# Reading a minibinder's interface with a Dabb family protein

Target, a Dabb family protein from Chitinophagaceae: MKKTAYIFSLFASIVFANNLSAQTGSPLHLLRHIVIITFKTDSSGDSIKALDDTYTALSKSSLVKDFELGVNVSARDTALVKHVYVTTFASKDDMKGYSKNPEYARLFKLSLPIADDVTVVDYWVNK

Starting minibinder, 75 residues: QELRPIDEDELVRAIERFLEENPDVDAAEALRAALALVRRYPGGIPISAPSPGSRSEEELEAMIEEELRRAREAQ

Here is the predicted structure of the unmutated complex.
């Protein structure tokens, strides 16, 4: 099988990045999975809405503890449309199970033609 | 070397196959790698000979894996 390197949130502090309980799925330590998509300037609102609706539908999975969709309103970054999808899991295994949903392939088909950039941030939170 | 534009449907299938073979890879990270690949080859990728779609997908998979490696080394 191919080598797989897990990407823990590199933007999180060392405390979050080195949390050994992250592998156990403790209810007191939640995994925040953040996907930030900057859309191409010629992307239609309907295409962006279809992607947002698909993320929202996937958020109904029993593996998802919380979901938030944000639209960027920063004045410094007004040239491009940017959406933020924050999905919260109880464990790394739950996040893997979520990504195996057959509807997740639809996210790739919807996002690839309209995405200009994608940023992924994962970090552990003590709840 | 003749260049071939990256076909979006082939790229999606390559990503899906790559994730199936690499279940520990984050799907959003794979999307980021696919976009990096498209940006690296804006005129298309070098294809030595036309072949059925399975070879094209296999080449795209290897390129996705390389983009993931590059992204992880840059961090």
């Amino acid at each position: 099988m191919k080598k797989t390197a897990y990407i823990f949130s590199l933007f999180a502090s060392i405390v979050f990045a080195n949390n050994l309980s992250a592998q156990t799925g403790s209810p007191l330590h939640l995994l925040r999975h953040i996907v930030i998509i900057t859309f191409k300037t010629d992307s239609s609102g309907d295409s962006i809405k279809a992607l947002d609706d698909t993320y929202t539908a996937l958020s109904k999975s029993s593996l998802v503890k919380d979901f938030e969709l944000g639209v960027n309103v920063s004045a410094r970054d007004t040239a491009l449309v940017k959406h933020v999808y924050v999905t919260t899991f109880a464990s790394k295994d739950d996040m893997k199970g979520y990504s195996k949903n057959p509807e997740y392939a639809r996210l790739f088909k919807l996002s690839l033609p309209i995405a200009d950039d994608v940023t992924v941030v994962d970090y552990w939170v003590n709840k | 070397q003749e260049l071939r534009p990256i076909d979006e449907d082939e790229l999606v299938r390559a990503i899906e196959r790559f994730l199936e073979e690499n279940p520990d890879v984050d799907a959003a990270e794979a999307l980021r790698a696919a976009l990096a690949l498209v940006r690296r080859y804006p005129g298309g990728i070098p294809i030595s000979a036309p072949s059925p779609g399975s070879r094209s997908e296999e080449e795209l998979e290897a390129m996705i894996e390389e983009e993931l490696r590059r992204a992880r080394e840059a961090q």

The site spans target helices and strands. Binder helix 1 lies against the target's Ala105, Phe108, Leu112 and Pro113. Helix 2 shares that largely hydrophobic surface and reaches across to target strand residues, including Val118, Val120 and the acidic pair Asp116 and Asp117.

All structures and binding outcomes here are computer predictions, not measurements. Each mutant is compared with the working design, the best so far, which at first is the starting sequence.

## E16A + E21R + R72H

Binder Glu16 rests on target Ala105, while Glu21 and Arg72 have no lasting contact with the target. What happens when they become alanine, arginine and histidine?

Result: Predicted binding is essentially unchanged, and the starting design stays. Ala16 lets go of target Ala105, and binder Leu35 picks up target Ala115. The Glu16 contact seems dispensable.

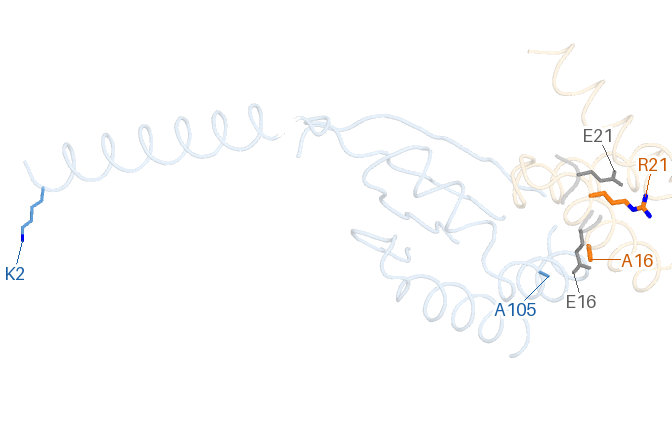
E16A and E21R with target Lys2 and Ala105, showing old side chains in gray, new ones in orange and target residues in blue. Dashes in these pictures mark polar contacts in a single prediction; the text counts only contacts that most of the models share.

## E8D + E65P

Binder Glu8 leans on target Pro113, and Glu65 sits off the interface in helix 3. Does it matter if the first is shortened and the second becomes proline?

Result: The pair is expected neither to help nor to hurt, and is not kept. Asp8 only grazes target Leu112 and Pro113, while binder Val12 meets target Phe108. Proline usually strains a helix, but perhaps passes here because it lies outside the interface.

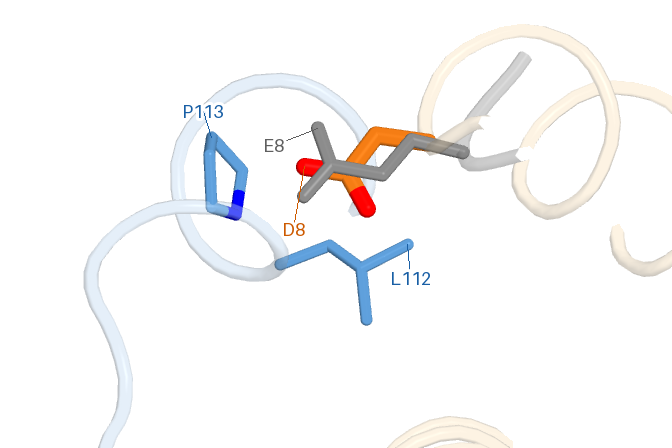
E8D beside target Leu112 and Pro113.

## A27I + R39L

Binder Ala27 nestles against target Tyr104 and Phe108. Arg39 forms salt bridges with target Asp116 and Asp117 and hydrogen bonds to the Asp116 backbone. How do branched hydrophobic side chains fare at both positions?

Result: This mutant is predicted to diminish binding sharply and is dropped. It cannot be placed reliably on the target, so its contacts are unknown. Isoleucine may crowd the aromatic rings, and leucine cannot replace arginine's polar bonds; either could be responsible.

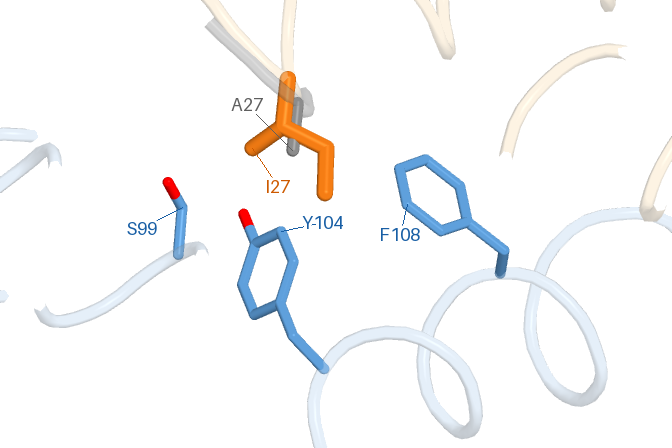
A27I, overlaid on the earlier design's pose, with target Ser99, Tyr104 and Phe108.

## L19F + D24L + R32W

On the binder, Leu19 touches target Phe108, Asp24 forms a salt bridge with target Lys96, and Arg32 brushes target Val118. What do phenylalanine, leucine and tryptophan do in their places?

Result: Little changes in predicted binding, so the working design stands. Trp32 settles on target Val118 and Leu24 on target Lys96, but the salt bridge is gone. Binder Phe19 and Leu31 lose target Phe108 as Val12 gains it. Gains and losses plausibly cancel.

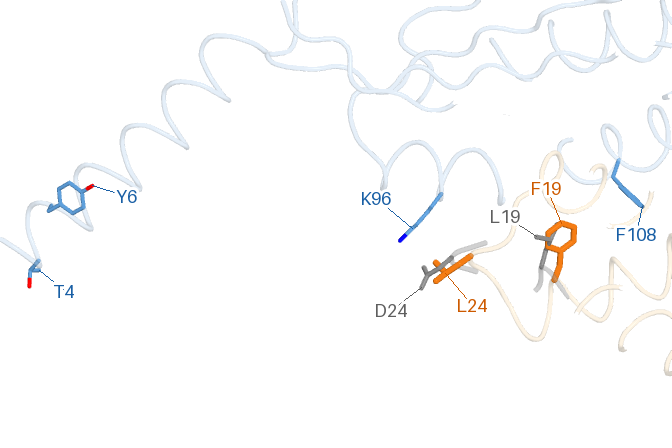
D24L and L19F with target Thr4, Tyr6, Lys96 and Phe108.

## N22D + R72V

Neither Asn22, in a binder loop, nor Arg72, in helix 3, holds on to the target. Does swapping them for aspartate and valine register?

Result: Binding is expected to stay about level, and neither swap is retained. Both new residues remain off the interface. Packing shuffles elsewhere, with binder Val12 gaining target Phe108 and Leu19 losing it.

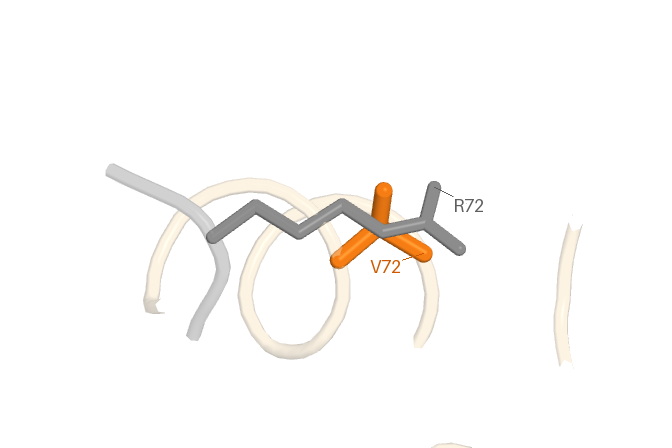
R72V, with the old binder overlaid on the new pose and no target residue near enough to draw.

## A28F + R39K

Binder Ala28 touches target Val35 and Val120, and Arg39 engages the target's acidic pair. What follows from a phenyl ring at the first position and lysine at the second?

Result: The swaps are predicted to boost binding, and this becomes the working design. Phe28 reaches target Val35, Tyr55, Tyr104, Leu107 and Val118. Lys39 keeps the hydrogen bond to the target Asp116 backbone, without the salt bridges. Filling the hydrophobic pocket between helices and strands may explain the gain, though neither swap is tested alone.

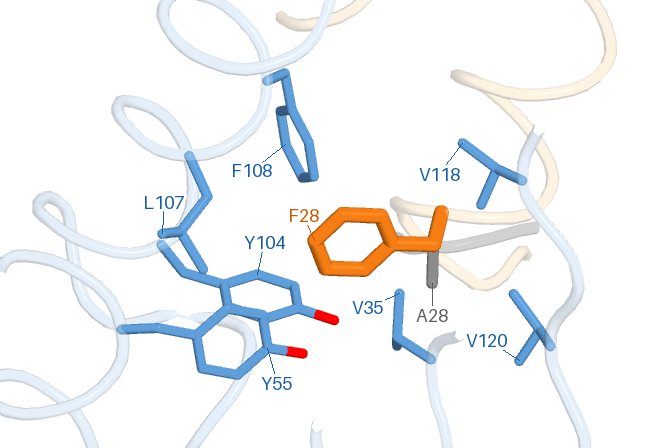
A28F among target Val35, Tyr55, Tyr104, Leu107 and Val118.

## E8Y + P23Y + F28L

Binder Phe28 now occupies that pocket, Glu8 rests on target Pro113, and Pro23 skims target Lys96 and Lys100. What if leucine takes the pocket position and the others become tyrosine?

Result: The combination is expected to hurt binding and is set aside. Leu28 retains only target Tyr104. Tyr8 hydrogen bonds to target Lys40 and lies on Leu112, apparently too little to offset an emptier pocket or the loss of a loop-stiffening proline.

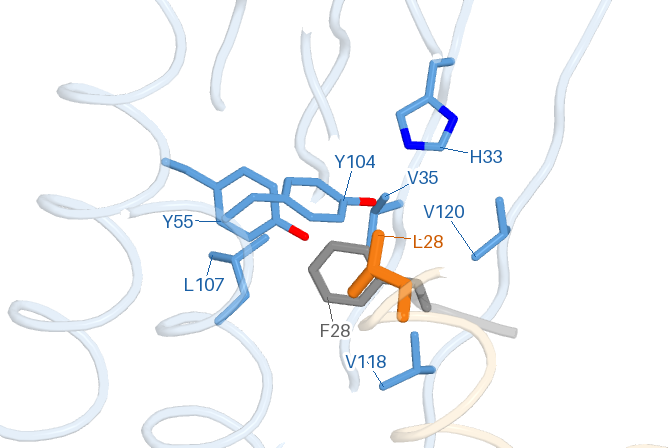
F28L with target His33, Val35, Tyr55, Tyr104 and Leu107.

## E8D + L35V + S56A

Binder Glu8 contacts target Pro113, Leu35 lies across target Ala115, Asp117 and Val118, and Ser56 is off the interface. What comes of trimming each side chain?

Result: A large boost in binding is predicted, and all three swaps enter the working design. Binder Val35 still covers target Ala115 and Val118, while Asp8 only brushes target Leu112 and Pro113. Binder Asp9 gains a salt bridge to target Lys109, and Val12 meets target Ala105 and Phe108. Shorter side chains may let helix 1 seat better, but E8D made no clear difference alongside E65P, so no single swap can claim the gain.

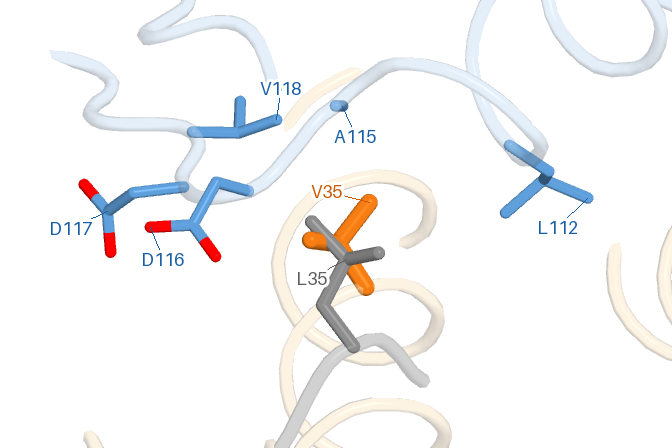
L35V with target Leu112, Ala115, Asp116, Asp117 and Val118.

## P23A + F28Y + A34G

Binder Phe28 sits among target His33, Val35, Tyr55, Tyr104 and Leu107. Pro23 grazes target Lys100, and Ala34 grazes target Leu112. How does a hydroxyl on the ring play out, with alanine at 23 and glycine at 34?

Result: Predicted binding is greatly diminished, so the mutant is discarded. Tyr28 hydrogen bonds to target Tyr55 and Tyr104 but loses Leu107. Those bonds may not repay the cost of burying a hydroxyl, and losing proline while adding glycine could loosen the binder.

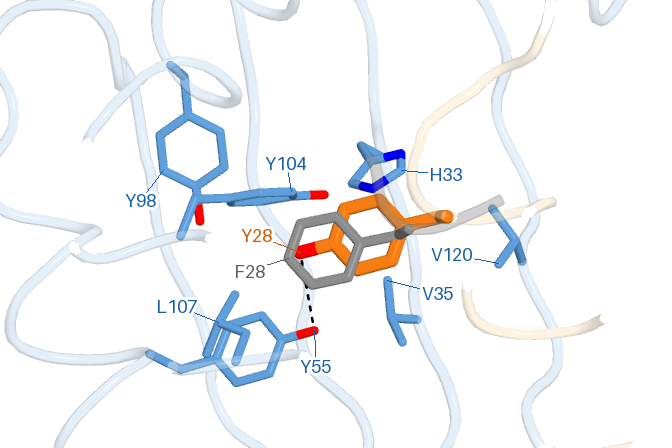
F28Y amid target His33, Val35, Tyr55, Tyr104, Leu107 and Val120.

## F28A + L68I

Binder Phe28 still fills the pocket, and Leu68 in helix 3 has no steady target partner. What happens when 28 returns to alanine and 68 becomes isoleucine?

Result: This is expected to help binding, and both swaps are carried forward. Ala28 touches only target Val120, and some packing elsewhere disappears, so the contacts do not explain the gain. The ring is evidently not required in this version of the binder.

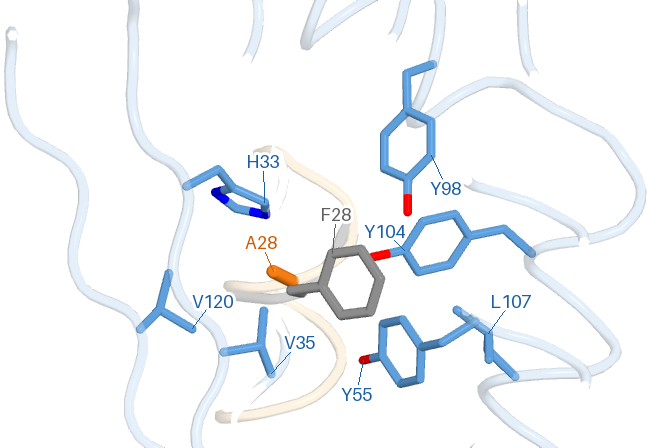
F28A with target His33, Val35, Tyr55, Tyr104 and Val120.

## D8Y + L11Y

Binder Asp8 lightly touches target Leu112 and Pro113, and Leu11 rests against that same leucine. What does a pair of tyrosines do here?

Result: The prediction for binding hardly moves, and the working design is unchanged. Both rings lie on target Leu112, with Tyr8 also covering Pro113, but binder Lys39 loses its hydrogen bond to the target Asp116 backbone. The extra packing may simply balance that loss.

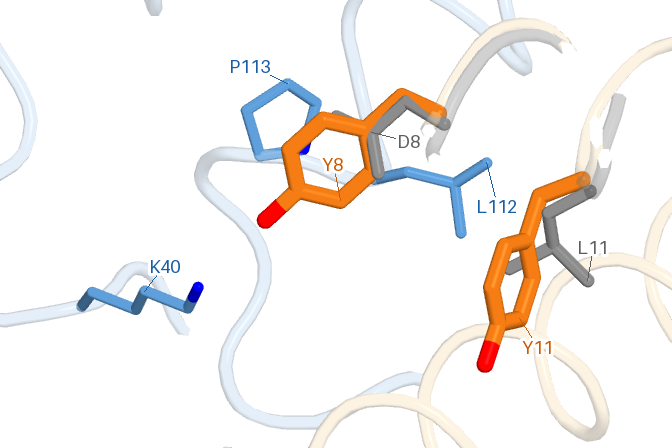
D8Y and L11Y near target Lys40, Leu112 and Pro113.

## L31R + R32K

Binder Leu31 presses on target Phe108 and Ser111, and Arg32 on target Val118. How does the site receive arginine at 31 and lysine at 32?

Result: These swaps are predicted to diminish binding and are left behind. Arg31 hydrogen bonds to target Tyr55 while lying against Leu107, Phe108 and Ser111; Lys32 bonds to the target Val118 backbone. A likely cost is stripping water from arginine's charge in a mostly nonpolar spot.

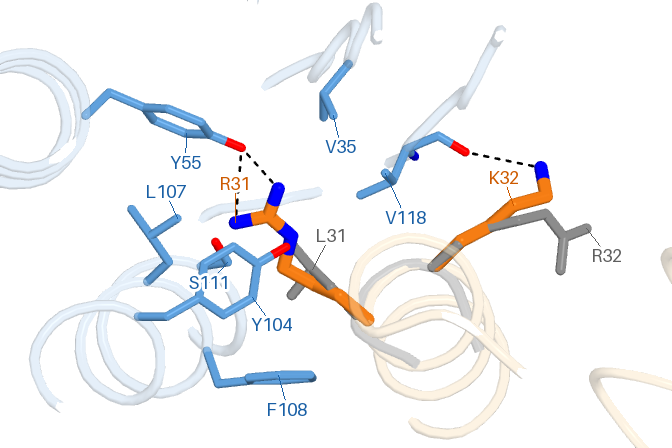
L31R and R32K with target Tyr55, Leu107, Phe108, Ser111 and Val118.

## D8N + L19M + A27R

Binder Asp8 skims target Leu112 and Pro113, Leu19 meets target Phe108, and Ala27 tucks against target Ser99 and Tyr104. What if they become asparagine, methionine and arginine?

Result: Together they are expected to hurt binding, and none is kept. Asn8 and Met19 preserve the old contacts, while Arg27 adds target Phe108 and a hydrogen bond to the target Ser99 backbone. However, binder Asp9 loses its salt bridge to target Lys109. Bulk at 27 may disturb the fit, as suspected with isoleucine.

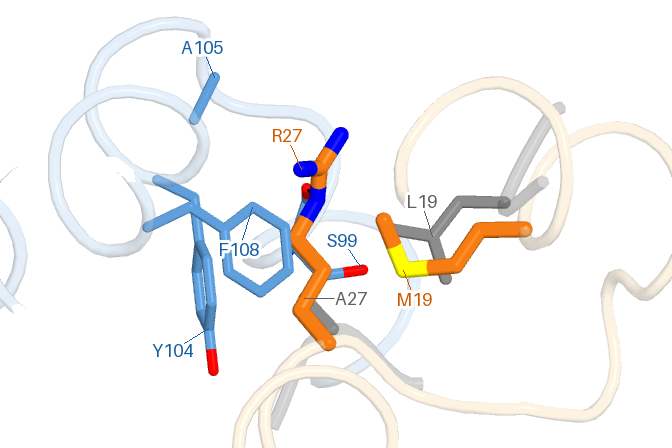
A27R and L19M beside target Ser99, Tyr104, Ala105 and Phe108.

## I15V + R32E + K39G

Binder Ile15 contacts target Phe108, and Arg32 contacts target Val118. Lys39 now holds target Asp116 through both a salt bridge and a backbone hydrogen bond. Where do valine, glutamate and glycine take the design?

Result: Binding is predicted to diminish steeply, so the working design stays. Val15 still reaches target Phe108 and Glu32 bonds to the target Val120 backbone, but Gly39 holds nothing. Losing that anchor while making helix 2 more negative near the target's aspartates is a plausible cause.

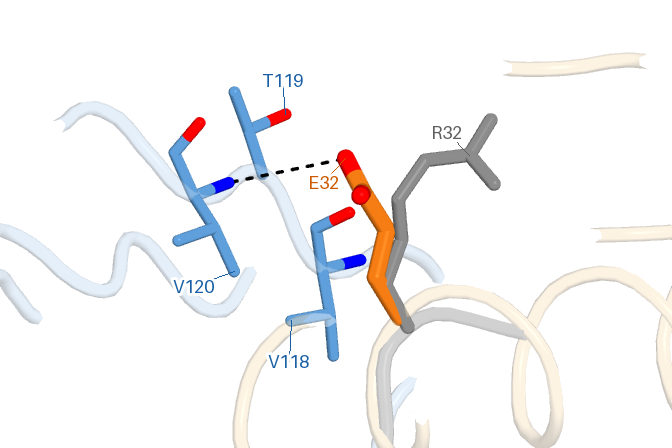
R32E alongside target Val118, Thr119 and Val120.

## A28I + A34I + K39Y

Binder Ala28 touches target Val120, Ala34 brushes target Leu112, and Lys39 pairs with target Asp116. What is the effect of two isoleucines and a tyrosine along helix 2?

Result: The mutant is expected to hurt binding badly and is rejected. No dependable bound arrangement emerges. Tyrosine cannot form the salt bridge, and isoleucine, branched close to the backbone, may fit poorly. Size alone at 28 is an unlikely reason, since phenylalanine was accommodated earlier.

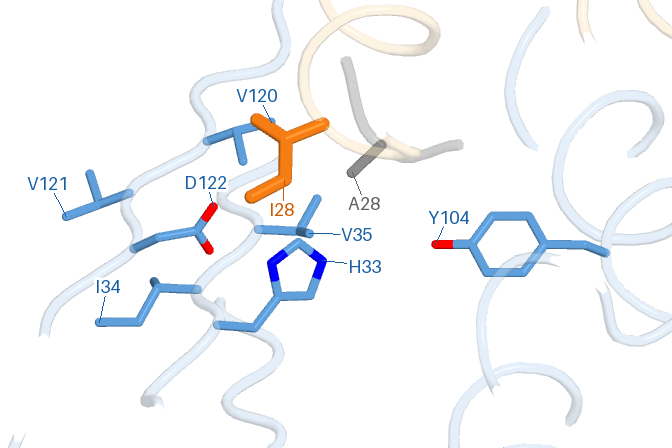
A28I, superimposed on the earlier design's pose, with target His33, Val35, Tyr104 and Val120.

## D8R + V35L

Binder Asp8 grazes target Leu112 and Pro113, while binder Val35 sits on target Ala115, Asp117 and Val118. What comes of reversing the charge at 8 and restoring leucine at 35?

Result: The swaps are predicted to diminish binding greatly and are not adopted. The binder shifts, with Arg8 on target Pro113 and Leu35 off target Val118. Binder Asp9, Leu19 and Ala27 lose target Lys109, Phe108 and Ser99, respectively. Leucine may wedge the binder out of position, or arginine may upset the neighboring salt bridge.

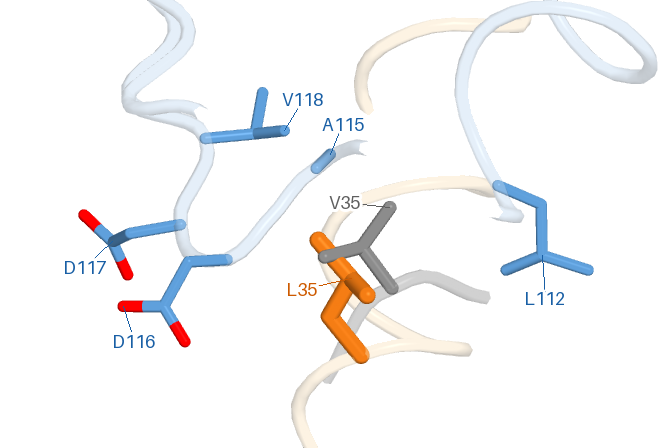
V35L against target Leu112, Ala115, Asp116, Asp117 and Val118.

## The final design and what this target wants

The best design is the one reached with F28A + L68I. It differs from the start by E8D + L35V + R39K + S56A + L68I, a set predicted to boost binding greatly, and its interface is modelled with confidence.

Final sequence: QELRPIDDDELVRAIERFLEENPDVDAAEALRAAVALVKRYPGGIPISAPSPGSRAEEELEAMIEEEIRRAREAQ

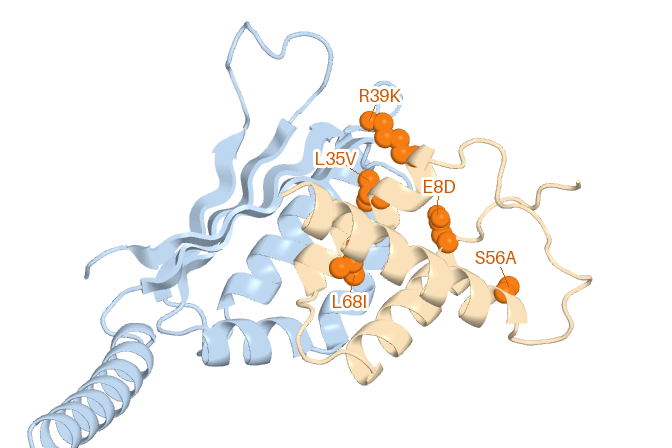
The whole final complex, with the target pale blue, the binder pale orange and side chains that differ from the start as orange spheres.

The predictions favor a hydrophobic center with matched charges at its edges. Binder Val12, Ile15, Leu19 and Leu31 gather around target Phe108, and Leu11 covers target Leu112. At the edges, an acid at binder position 9 pairs with target Lys109, and lysine or arginine at 39 holds target Asp116.

Along helix 2, they favor compact side chains: alanine at 27 against target Ser99 and Tyr104, and valine at 35 against target Ala115, Asp117 and Val118. Binder Arg32 also rests on target Val118. Position 28 accepts alanine or phenylalanine, whereas mutants carrying leucine, tyrosine or isoleucine there lose predicted binding.

The predictions also argue against bulk at binder position 27, a buried charge at 31 and removing the positive charge at 39. Because the swaps always come in groups, these preferences are inferences. Added contacts alone are a poor guide: several mutants gain hydrogen bonds to this target and are still expected to bind less well.